# Antibody variants against a Pantoea LuxR family protein

The target was a regulatory LuxR family protein from Pantoea.

Target sequence: MELKSTQGKKVYLTEQELSLSWLFMTGMTVNQIAYQMASPVHVIYYLKQKIMQKVGVRNNSEFILWLIHLRK

Starting antibody Fv, numbered sequentially along each chain: VH: EVQLVQSGAEVKKPGSSVKVSCKASGGSFSDAIFSWVRQAPGQGLEWMGVIQVDSGRTDYAQKFQGRVTITADESTSTAYMELSSLRSEDTAVYYCARERFIIGSSTSAYWGQGTLVTVSS VL: NFMLTQPHSVSESPGKTVTISCTRSSGKIRRGYVQWYQQRPGSAPTTVIYRNSNRASGVPDRFSGSIDSSSNSASLTISGLKTEDEADYYCQSYDYNSSAYVFGGGTKLTVL

Predicted starting complex, target first:
């Protein structure tokens, strides 16, 4: 899906990347997400880091703020 | 095409350490996740641990916690596994494997040729 | 922590079908995707099935994987057996509680 980075650049997230991002938005921990998605914890950390790099955020706070902006 | 080439066989004494290398080619090394798996003679596969190259994050099997260190060197595109305080039961073929990701799934898609480590008194 | 239990060996004639089971000792089989690896003598393992039922690239469609919640197990099915299928087969899943991959004990397939 086509979205905007923190710098206004177009970025593309897969539906799986969006679903994962939504789970972080709800306040779930990595451990809780790993359990729900039946995925290894290290996979969830890796994918979170790659999404954050793609959208241009440096930490969890910036990521959550970016996700809040998307909802608008 | 991803290829993984491991260092050669080693003979070690009990109480020493071994460091096995796994040189990767093809694909993005910084995006890689490597598992290390061993196989004692005539026995099954045993997972040892994993590294995410970009972050340096590792997870180790409880059995090896405190004895195993997994590292990666981006400048040489090489992953390493070091096992300390070697015992005779550590005699095995040691494999590196690069994981392939899909959300909800992780599998070792590419395997090195294996490195025989023999621990003899 | 859970274990994955496989039969030690199975055998069948060329052209026939064999099924290798992989039973999870605790927790539900569906709570961790199952992979299957083939290891021919003297070689490194290769992936044949990932995410319960998906064939890896280059794997013939006579290999299939499934899970069964009622028996809490996964199965690898190989139809149209060929002598080249003679190998050891391992199932593997993730143990969320220990943050570790778990392998089954392995099954030696003999094609007679």
């Amino acid at each position: 899906m086509e979205l905007k980075s923190t710098q206004g650049k177009k970025v593309y997230l897969t539906e799986q990347e969006l679903s994962l991002s939504w789970l972080f938005m709800t306040g779930m921990t990595v451990n809780q997400i790993a359990y729900q998605m039946a995925s290894p914890v290290h996979v969830i950390y890796y994918l979170k880091q790659k999404i954050m790099q793609k959208v241009g955020v440096r930490n969890n706070s910036e990521f959550i703020l970016w996700l809040i902006h998307l909802r608008k | 095409e991803v290829q993984l080439v491991q260092s050669g066989a080693e003979v070690k004494k009990p109480g020493s350490s071994v460091k096995v290398s796994c040189k990767a080619s093809g694909g993005s090394f910084s995006d890689a996740i490597f598992s290390w798996v061993r196989q004692a003679p005539g026995q099954g596969l045993e997972w040892m641990g994993v590294i995410q190259v970009d972050s340096g994050r590792t997870d180790y099997a409880q059995k090896f916690q405190g004895r195993v260190t997994i590292t990666a060197d981006e400048s040489t595109s090489t992953a390493y596994m070091e096992l300390s305080s070697l015992r005779s039961e550590d005699t095995a073929v040691y494999y590196c494997a690069r994981e392939r990701f899909i959300i909800g799934s992780s599998t070792s898609a590419y395997w090195g040729q294996g490195t025989l480590v023999t621990v003899s008194s | 922590n859970f274990m994955l239990t496989q039969p030690h060996s199975v055998s069948e004639s060329p052209g026939k079908t064999v099924t290798i089971s992989c039973t999870r000792s605790s927790g539900k089989i569906r709570r961790g995707y199952v992979q299957w690896y083939q290891q021919r003598p003297g070689s490194a393992p290769t992936t044949v099935i990932y995410r319960n039922s998906n064939r890896a690239s280059g794997v013939p469609d006579r290999f299939s994987g499934s899970i069964d919640s009622s028996s809490n197990s996964a199965s690898l099915t190989i139809s149209g057996l060929k002598t080249e299928d003679e190998a050891d087969y391992y199932c593997q899943s993730y143990d969320y509680n220990s943050s570790a991959y778990v392998f089954g004990g392995g099954t030696k397939l003999t094609v007679l």

All structures and outcomes described here were computed, and none was measured.

## VH CDR-H1 and CDR-H2

The variant combining VH p.Asp31Ala and p.Asp59Leu was predicted to lose affinity, so the starting design remained the parent sequence. VH Asp31 had formed a salt bridge with target Lys50 and a backbone hydrogen bond to target Tyr46, while VH Asp59 only grazed target His42. Losing the salt bridge was a plausible cause, but the variant could not be placed reliably on the target.

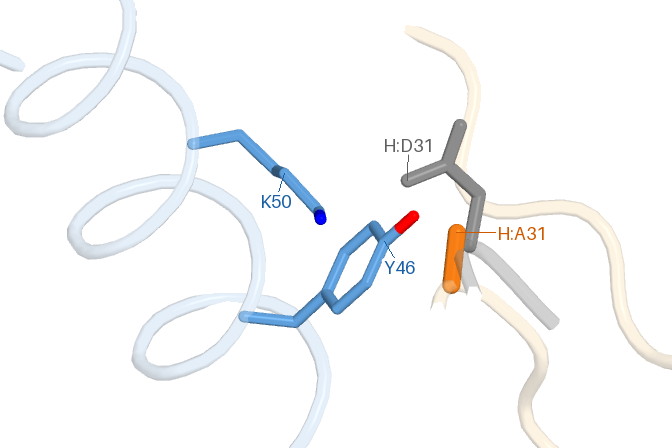
VH p.Asp31Ala near target Tyr46 and Lys50, with the old side chain gray, the new one orange and target residues blue. Here and below, any dashes link polar atoms that lie close in one sampled model; the text counts only contacts that most of the models share.

VH p.Asp59Thr gave a variant that, as modelled, engaged the target about as strongly as the parent sequence. The threonine made no lasting contact, although VL Tyr96 gained a hydrogen bond to the backbone of target Ala38. VH position 59 seemed to contribute little, and the mutation was not kept.

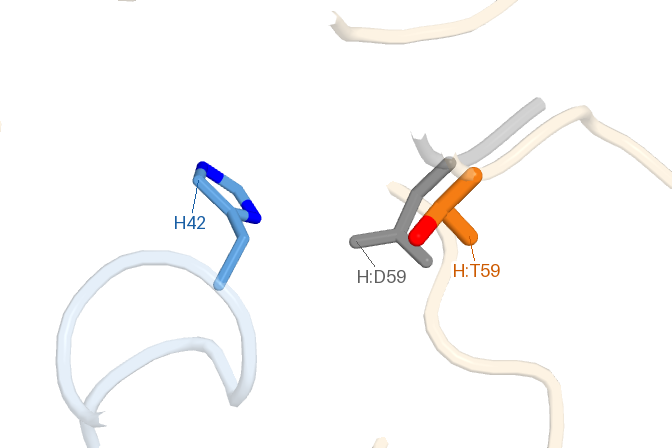
VH p.Asp59Thr near target His42.

With VH p.Gln52Ile and p.Asp54Met applied, predicted binding was enhanced. VH Ile52 gave up the glutamine's hydrogen bond to the backbone of target His42 but still lay against target His42 and Tyr46. VH Asp54 had hydrogen-bonded to target Gln49 and Gln53 and paired with the charge of Lys50, whereas methionine rested against target Tyr46, Gln49 and Lys50.

An aromatic ring and the carbon stems of long polar side chains offer nonpolar surface, which may explain why this helix suited hydrophobic partners. Neither mutation could be credited alone, and both entered the parent sequence.

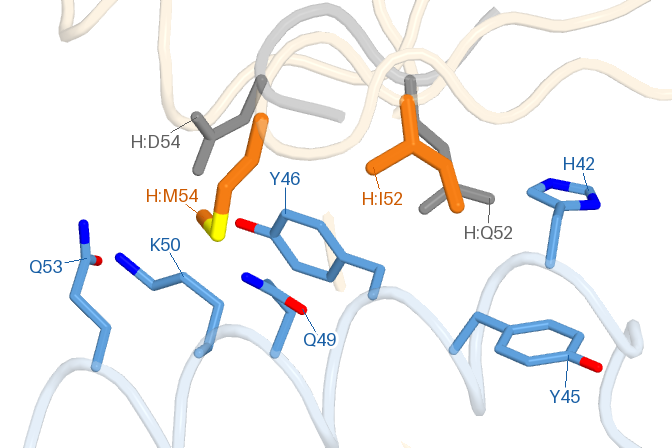
VH p.Gln52Ile and p.Asp54Met near target His42, Tyr46, Gln49, Lys50 and Gln53.

## CDR-H2 and the CDR3 loops

Combining VH p.Met54Ile and p.Ile103Leu left predicted affinity about as it was. VH Ile54 kept the methionine's partners and also reached target Gln53. In CDR-H3, Ile103 had leaned on target Gln16 and Leu47, while leucine merely brushed Gln16. VL Arg31 gained a hydrogen bond to target Tyr35. Small gains and losses may have cancelled, and neither mutation was kept.

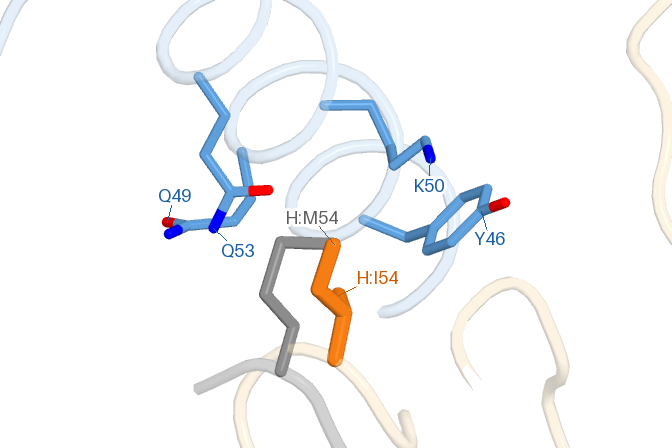
VH p.Met54Ile near target Tyr46, Gln49, Lys50 and Gln53.

For VH p.Arg57Ser with VL p.Tyr101Arg, the direction of predicted binding was steeply downward. VH Arg57 had lain along target Tyr45, and VL Tyr101 had covered target Pro40 and His42 while hydrogen-bonding to the histidine. Serine probably lacked the reach, and arginine the ring, to replace them. No trustworthy bound structure emerged to check this, and the pair was dropped.

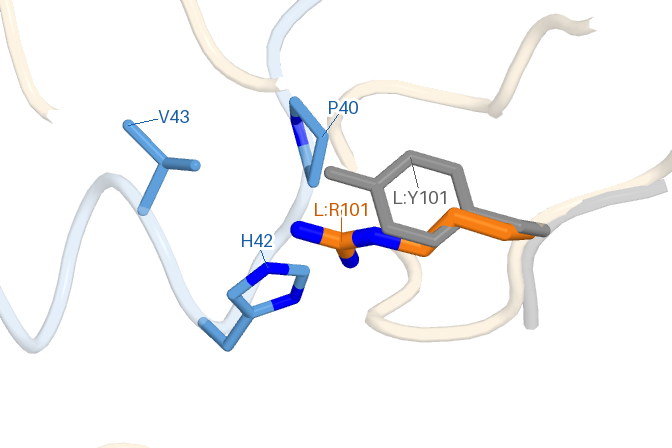
VL p.Tyr101Arg laid onto the parent sequence's pose, near target Pro40, His42 and Val43.

The VH p.Phe101Val variant was predicted to gain affinity. In the parent sequence, this CDR-H3 phenylalanine had touched target Leu47, whereas valine met both Tyr46 and Leu47. VH Ile103 lost its own contact with that leucine. The compact, branched side chain apparently fitted the helix better than a large ring, and it was carried forward.

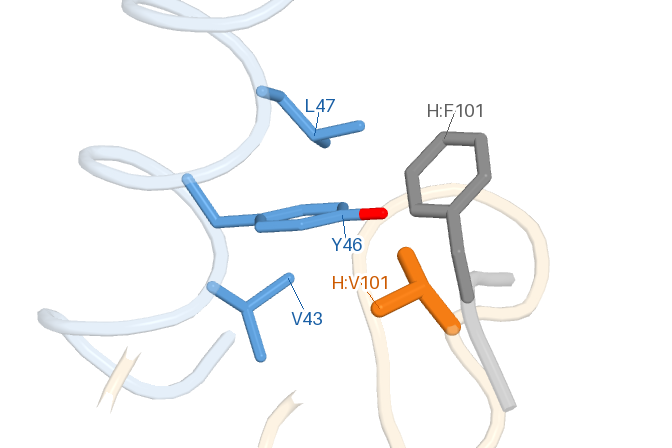
VH p.Phe101Val near target Val43, Tyr46 and Leu47.

The variant with VH p.Met54Ile and p.Arg57Lys was modelled as engaging the target about as strongly as the parent sequence. Lysine preserved the contact with target Tyr45, presumably through its similarly long stem. Isoleucine now only skimmed target Gln49, Lys50 and Gln53, and VH Ser55 lost its hydrogen bond to target Gln49. The contacts did not explain why these losses cost so little. Neither mutation was retained.

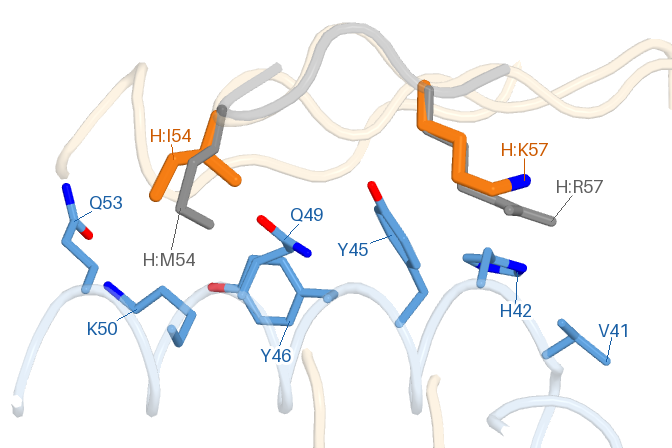
VH p.Met54Ile and p.Arg57Lys near target Tyr45, Tyr46, Gln49, Lys50 and Gln53.

With VH p.Val50Thr and p.Gly104Glu applied, predicted binding was roughly maintained. Threonine, similar in shape to valine, still sat against target His42. VH Glu104 kept the glycine's backbone hydrogen bond to target Ser39 and added contacts with target Met37 and Ile44. The cost of putting a charge beside nonpolar residues may have offset that extra surface. The parent sequence stayed unchanged.

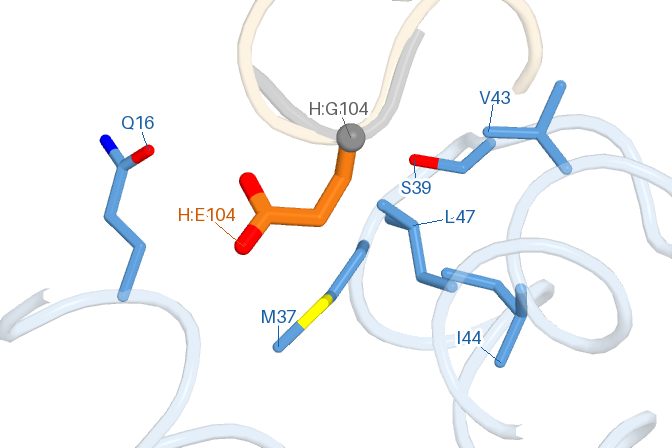
VH p.Gly104Glu near target Met37, Ser39 and Ile44.

## VL and the target's Ala38–Pro40 loop

Together, VL p.Tyr33Met and p.Tyr94Leu weakened predicted affinity and were discarded. In CDR-L1, Met33 still touched target Ala38. In CDR-L3, Tyr94 had rested on target Pro40 and Val41 and hydrogen-bonded to the Val41 backbone, but leucine kept only the Pro40 contact. VL Tyr96 also lost hydrogen bonds to the backbone of target Ala34 and Ser39, suggesting that the disturbance spread along CDR-L3.

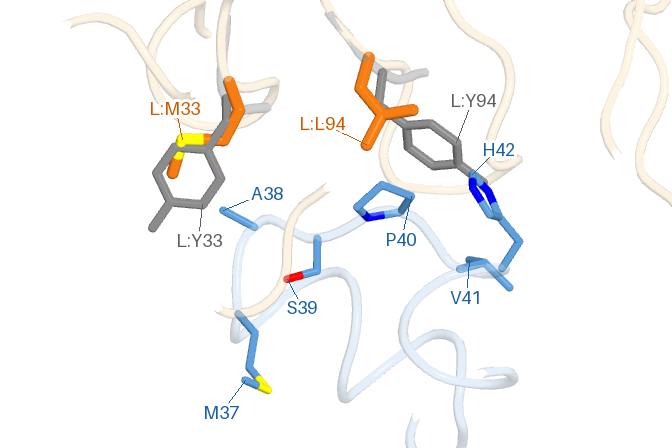
VL p.Tyr94Leu and p.Tyr33Met near target Ala38, Pro40 and Val41.

For VL p.Tyr33Phe with p.Tyr94Met, predicted binding moved sharply downward, and this pair was also set aside. VL Phe33 kept the contact with target Ala38, while VL Met94 lay against target Ser39 and Pro40 without the bond to Val41. VL Tyr96 lost the same hydrogen bonds as before, along with its contact with target Ala38. A new bond from VL Ser99 to the backbone of target His42 evidently did not compensate.

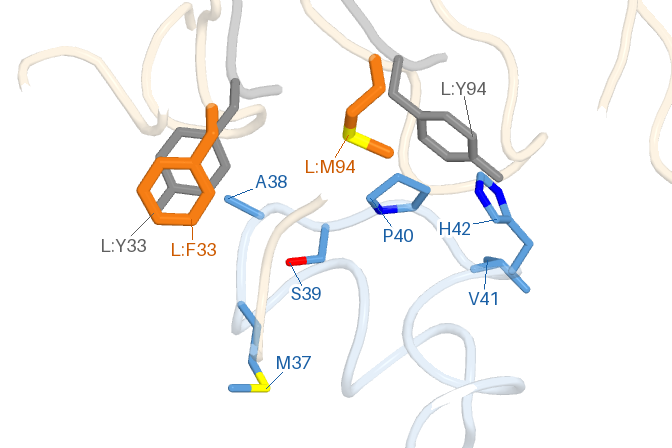
VL p.Tyr94Met and p.Tyr33Phe near target Ala38, Ser39, Pro40 and Val41.

## Both chains around target Tyr35, Pro40 and His42

The variant with VH p.Ile33Val and p.Ile52Tyr was predicted to lose much affinity and was not kept. Both isoleucines had touched target His42 and Tyr46. The shorter valine reached only Tyr46, while the tyrosine met target His42 and Tyr45. VH Ser55 let go of target Gln49, and VL Tyr96 of target Ala34. Losses in both chains suggested that the altered side-chain sizes had shifted how the antibody sat.

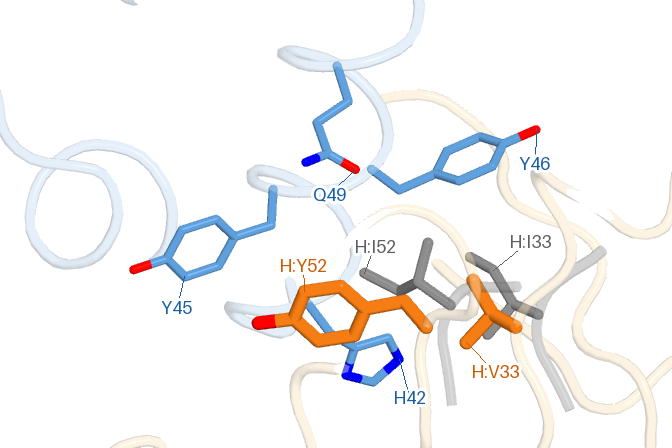
VH p.Ile52Tyr and p.Ile33Val near target His42, Tyr45 and Tyr46.

The variant carrying VH p.Val50Thr and VL p.Arg31Ile engaged the target, in the prediction, about as strongly as the parent sequence. Threonine again stayed against target His42. VL Ile31 kept the arginine's contact with target Tyr35 but not its hydrogen bonds to that residue. Those bonds may have been worth little, as often happens where water can substitute. Neither mutation was adopted.

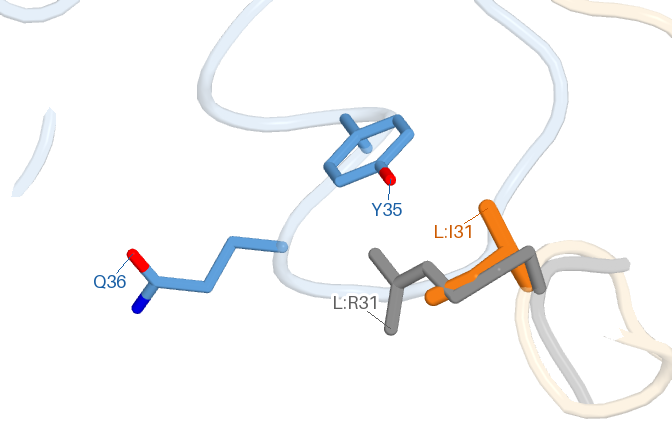
VL p.Arg31Ile near target Tyr35 and Gln36.

With VL p.Gly32Leu and p.Tyr94Val applied, predicted binding was reduced, and the parent sequence stood. VL Gly32 had scarcely reached target Ala38, and leucine found no stable partner. VL Val94 touched target Pro40 but lost Val41, and VL Tyr96 again lost its bonds to target Ala34 and Ser39. VH Ile103 gained contacts with target Met37 and Leu47 without rescuing the variant. The recurring pattern pointed to VL Tyr94, although it was never mutated alone.

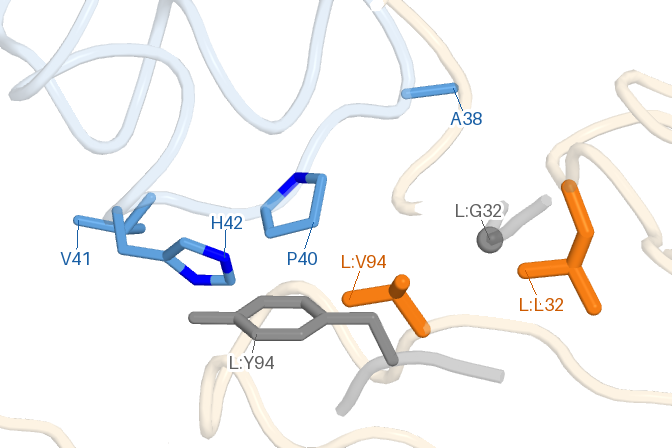
VL p.Tyr94Val and p.Gly32Leu near target Ala38, Pro40 and Val41.

Pairing VH p.Ile52Gln with p.Glu99Val greatly weakened predicted affinity, and both were dropped. Glutamine stayed against target Tyr46 and hydrogen-bonded to Gln49 but left His42. VH Glu99 had hydrogen-bonded to that same histidine, whereas valine made no persistent contact. Elsewhere, VH Asp31 rearranged on target Tyr46, and VH Ser55 lost its bond to target Gln49. Both mutations took a partner from target His42, a likely reason for the large loss.

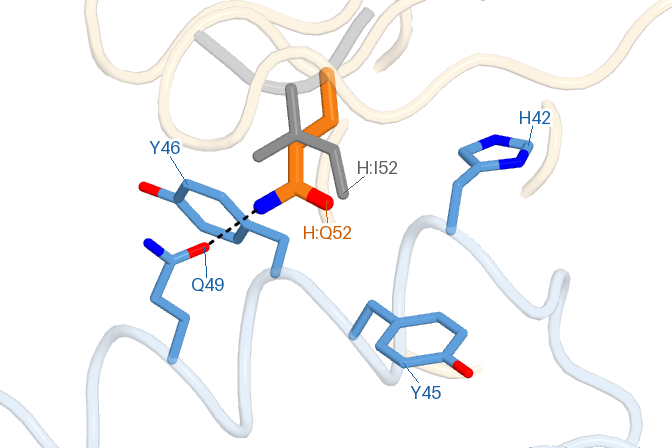
VH p.Ile52Gln near target His42, Tyr46 and Gln49.

## The VL loops and CDR-H3

The VL p.Tyr96Lys variant was predicted to lose affinity and was rejected. The tyrosine had spread across target Ala34, Tyr35, Ala38 and Ser39, hydrogen-bonding to the backbone of all but Tyr35. Lysine touched only Tyr35, and VL Tyr94 no longer rested against target Val41. A flexible charged chain seemed a poor substitute for a polar ring here.

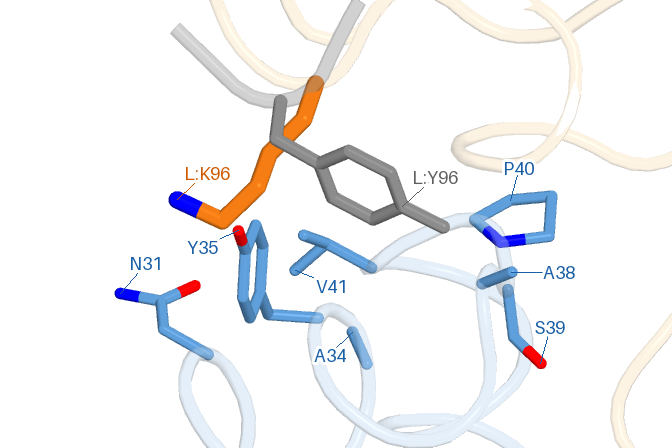
VL p.Tyr96Lys near target Ala34, Tyr35, Ala38 and Ser39.

The VL p.Lys28Ser variant was computed to engage the target about as strongly as the parent sequence. Neither residue at this CDR-L1 position made sustained contact with the target, which fitted the neutral result. Lysine was retained.

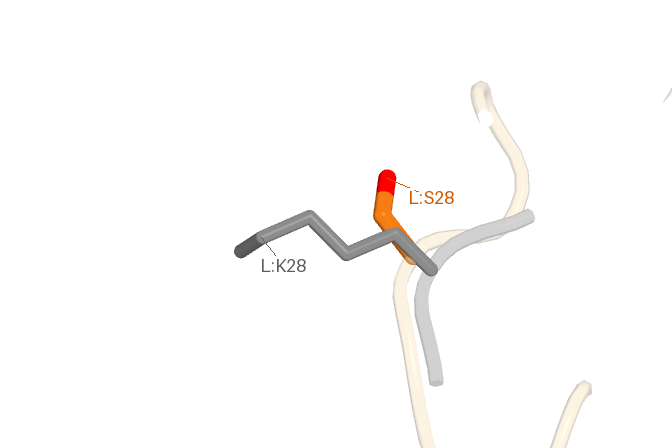
VL p.Lys28Ser, with no target residue close enough to be drawn.

With VH p.Ile103Leu and VL p.Tyr96His applied, predicted binding was enhanced, and both mutations joined the parent sequence. VH Leu103 only grazed target Gln16, which isoleucine had touched more fully. VL His96 kept contacts with target Ala34, Tyr35 and Ala38 and hydrogen bonds to the backbone of Ala34 and Ser39, while losing the bond to Ala38.

Unlike lysine, histidine thus preserved most of the tyrosine's role. The contacts did not explain the improvement, however, and neither mutation was tested alone.

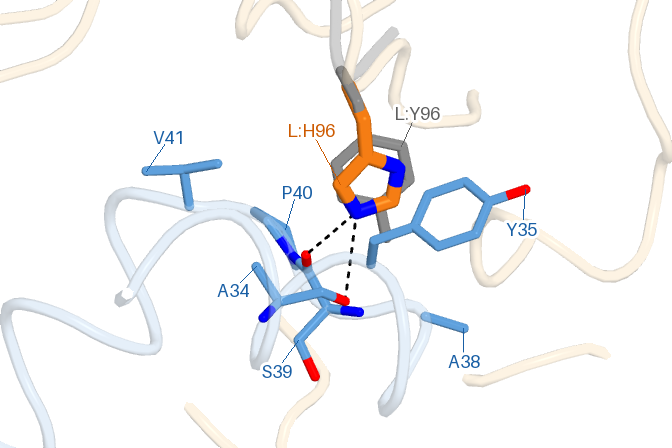
VL p.Tyr96His near target Ala34, Tyr35, Ala38 and Ser39.

Together, VL p.Tyr94Leu and p.Tyr101Phe weakened predicted affinity and were not kept. Leucine lay against target Ser39 and Pro40 but lost both the contact and the hydrogen bond with Val41. Phenylalanine still covered target Pro40 and His42 but, lacking a hydroxyl, could not hydrogen-bond to the histidine. Nonpolar contact alone appeared insufficient at one or both positions.

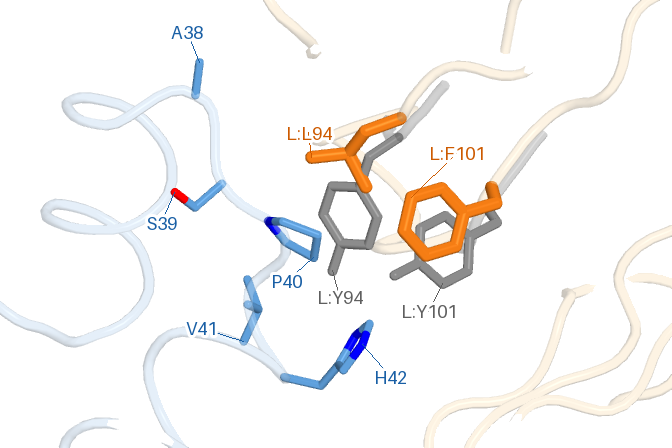
VL p.Tyr94Leu and p.Tyr101Phe near target Ser39, Pro40, Val41 and His42.

## The whole interface

The best design carried VH p.Gln52Ile, p.Asp54Met, p.Phe101Val and p.Ile103Leu, together with VL p.Tyr96His. Its predicted binding was far better than that of the starting design, and its interface was modelled with confidence.

Final sequence: VH: EVQLVQSGAEVKKPGSSVKVSCKASGGSFSDAIFSWVRQAPGQGLEWMGVIIVMSGRTDYAQKFQGRVTITADESTSTAYMELSSLRSEDTAVYYCARERVILGSSTSAYWGQGTLVTVSS VL: NFMLTQPHSVSESPGKTVTISCTRSSGKIRRGYVQWYQQRPGSAPTTVIYRNSNRASGVPDRFSGSIDSSSNSASLTISGLKTEDEADYYCQSYDHNSSAYVFGGGTKLTVL

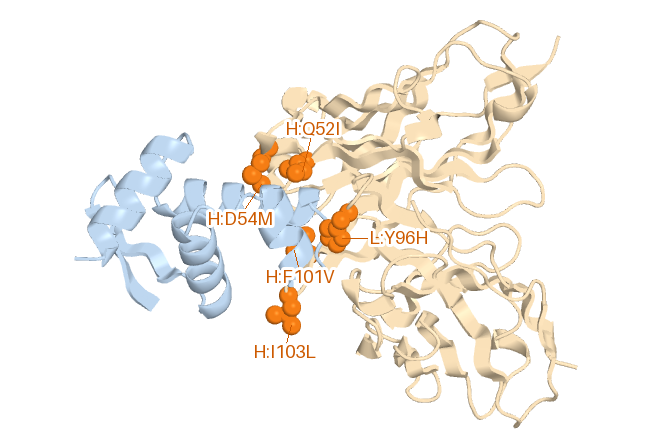
The final complex, with the target pale blue, the binder pale orange and side chains that differ from the start as orange spheres.

Along the target helix from His42 to Lys50, the predictions favored medium-sized hydrophobic side chains: VH Ile33, Ile52, Met54 and Val101, with VH Asp31 supplying a countercharge to target Lys50. They also favored keeping VH Glu99 and VL Tyr101 as hydrogen-bonding partners for target His42. Around the target's Ala38–Pro40 loop, they favored polar rings able to bond to the backbone: tyrosine at VL 94, and histidine or tyrosine at VL 96. VH positions 50, 59 and 104 and VL positions 28 and 31 tolerated the replacements tried, and VH 57 accepted lysine.

The predictions disfavored aliphatic residues at VL 94, long positively charged ones at VL 96 or 101, bulky rings at VH 52 or 101, and the removal of hydrogen bonds to target His42. Most of these cautions were inferred from paired mutations. The most direct evidence favored valine over phenylalanine at VH 101, and tyrosine over lysine at VL 96.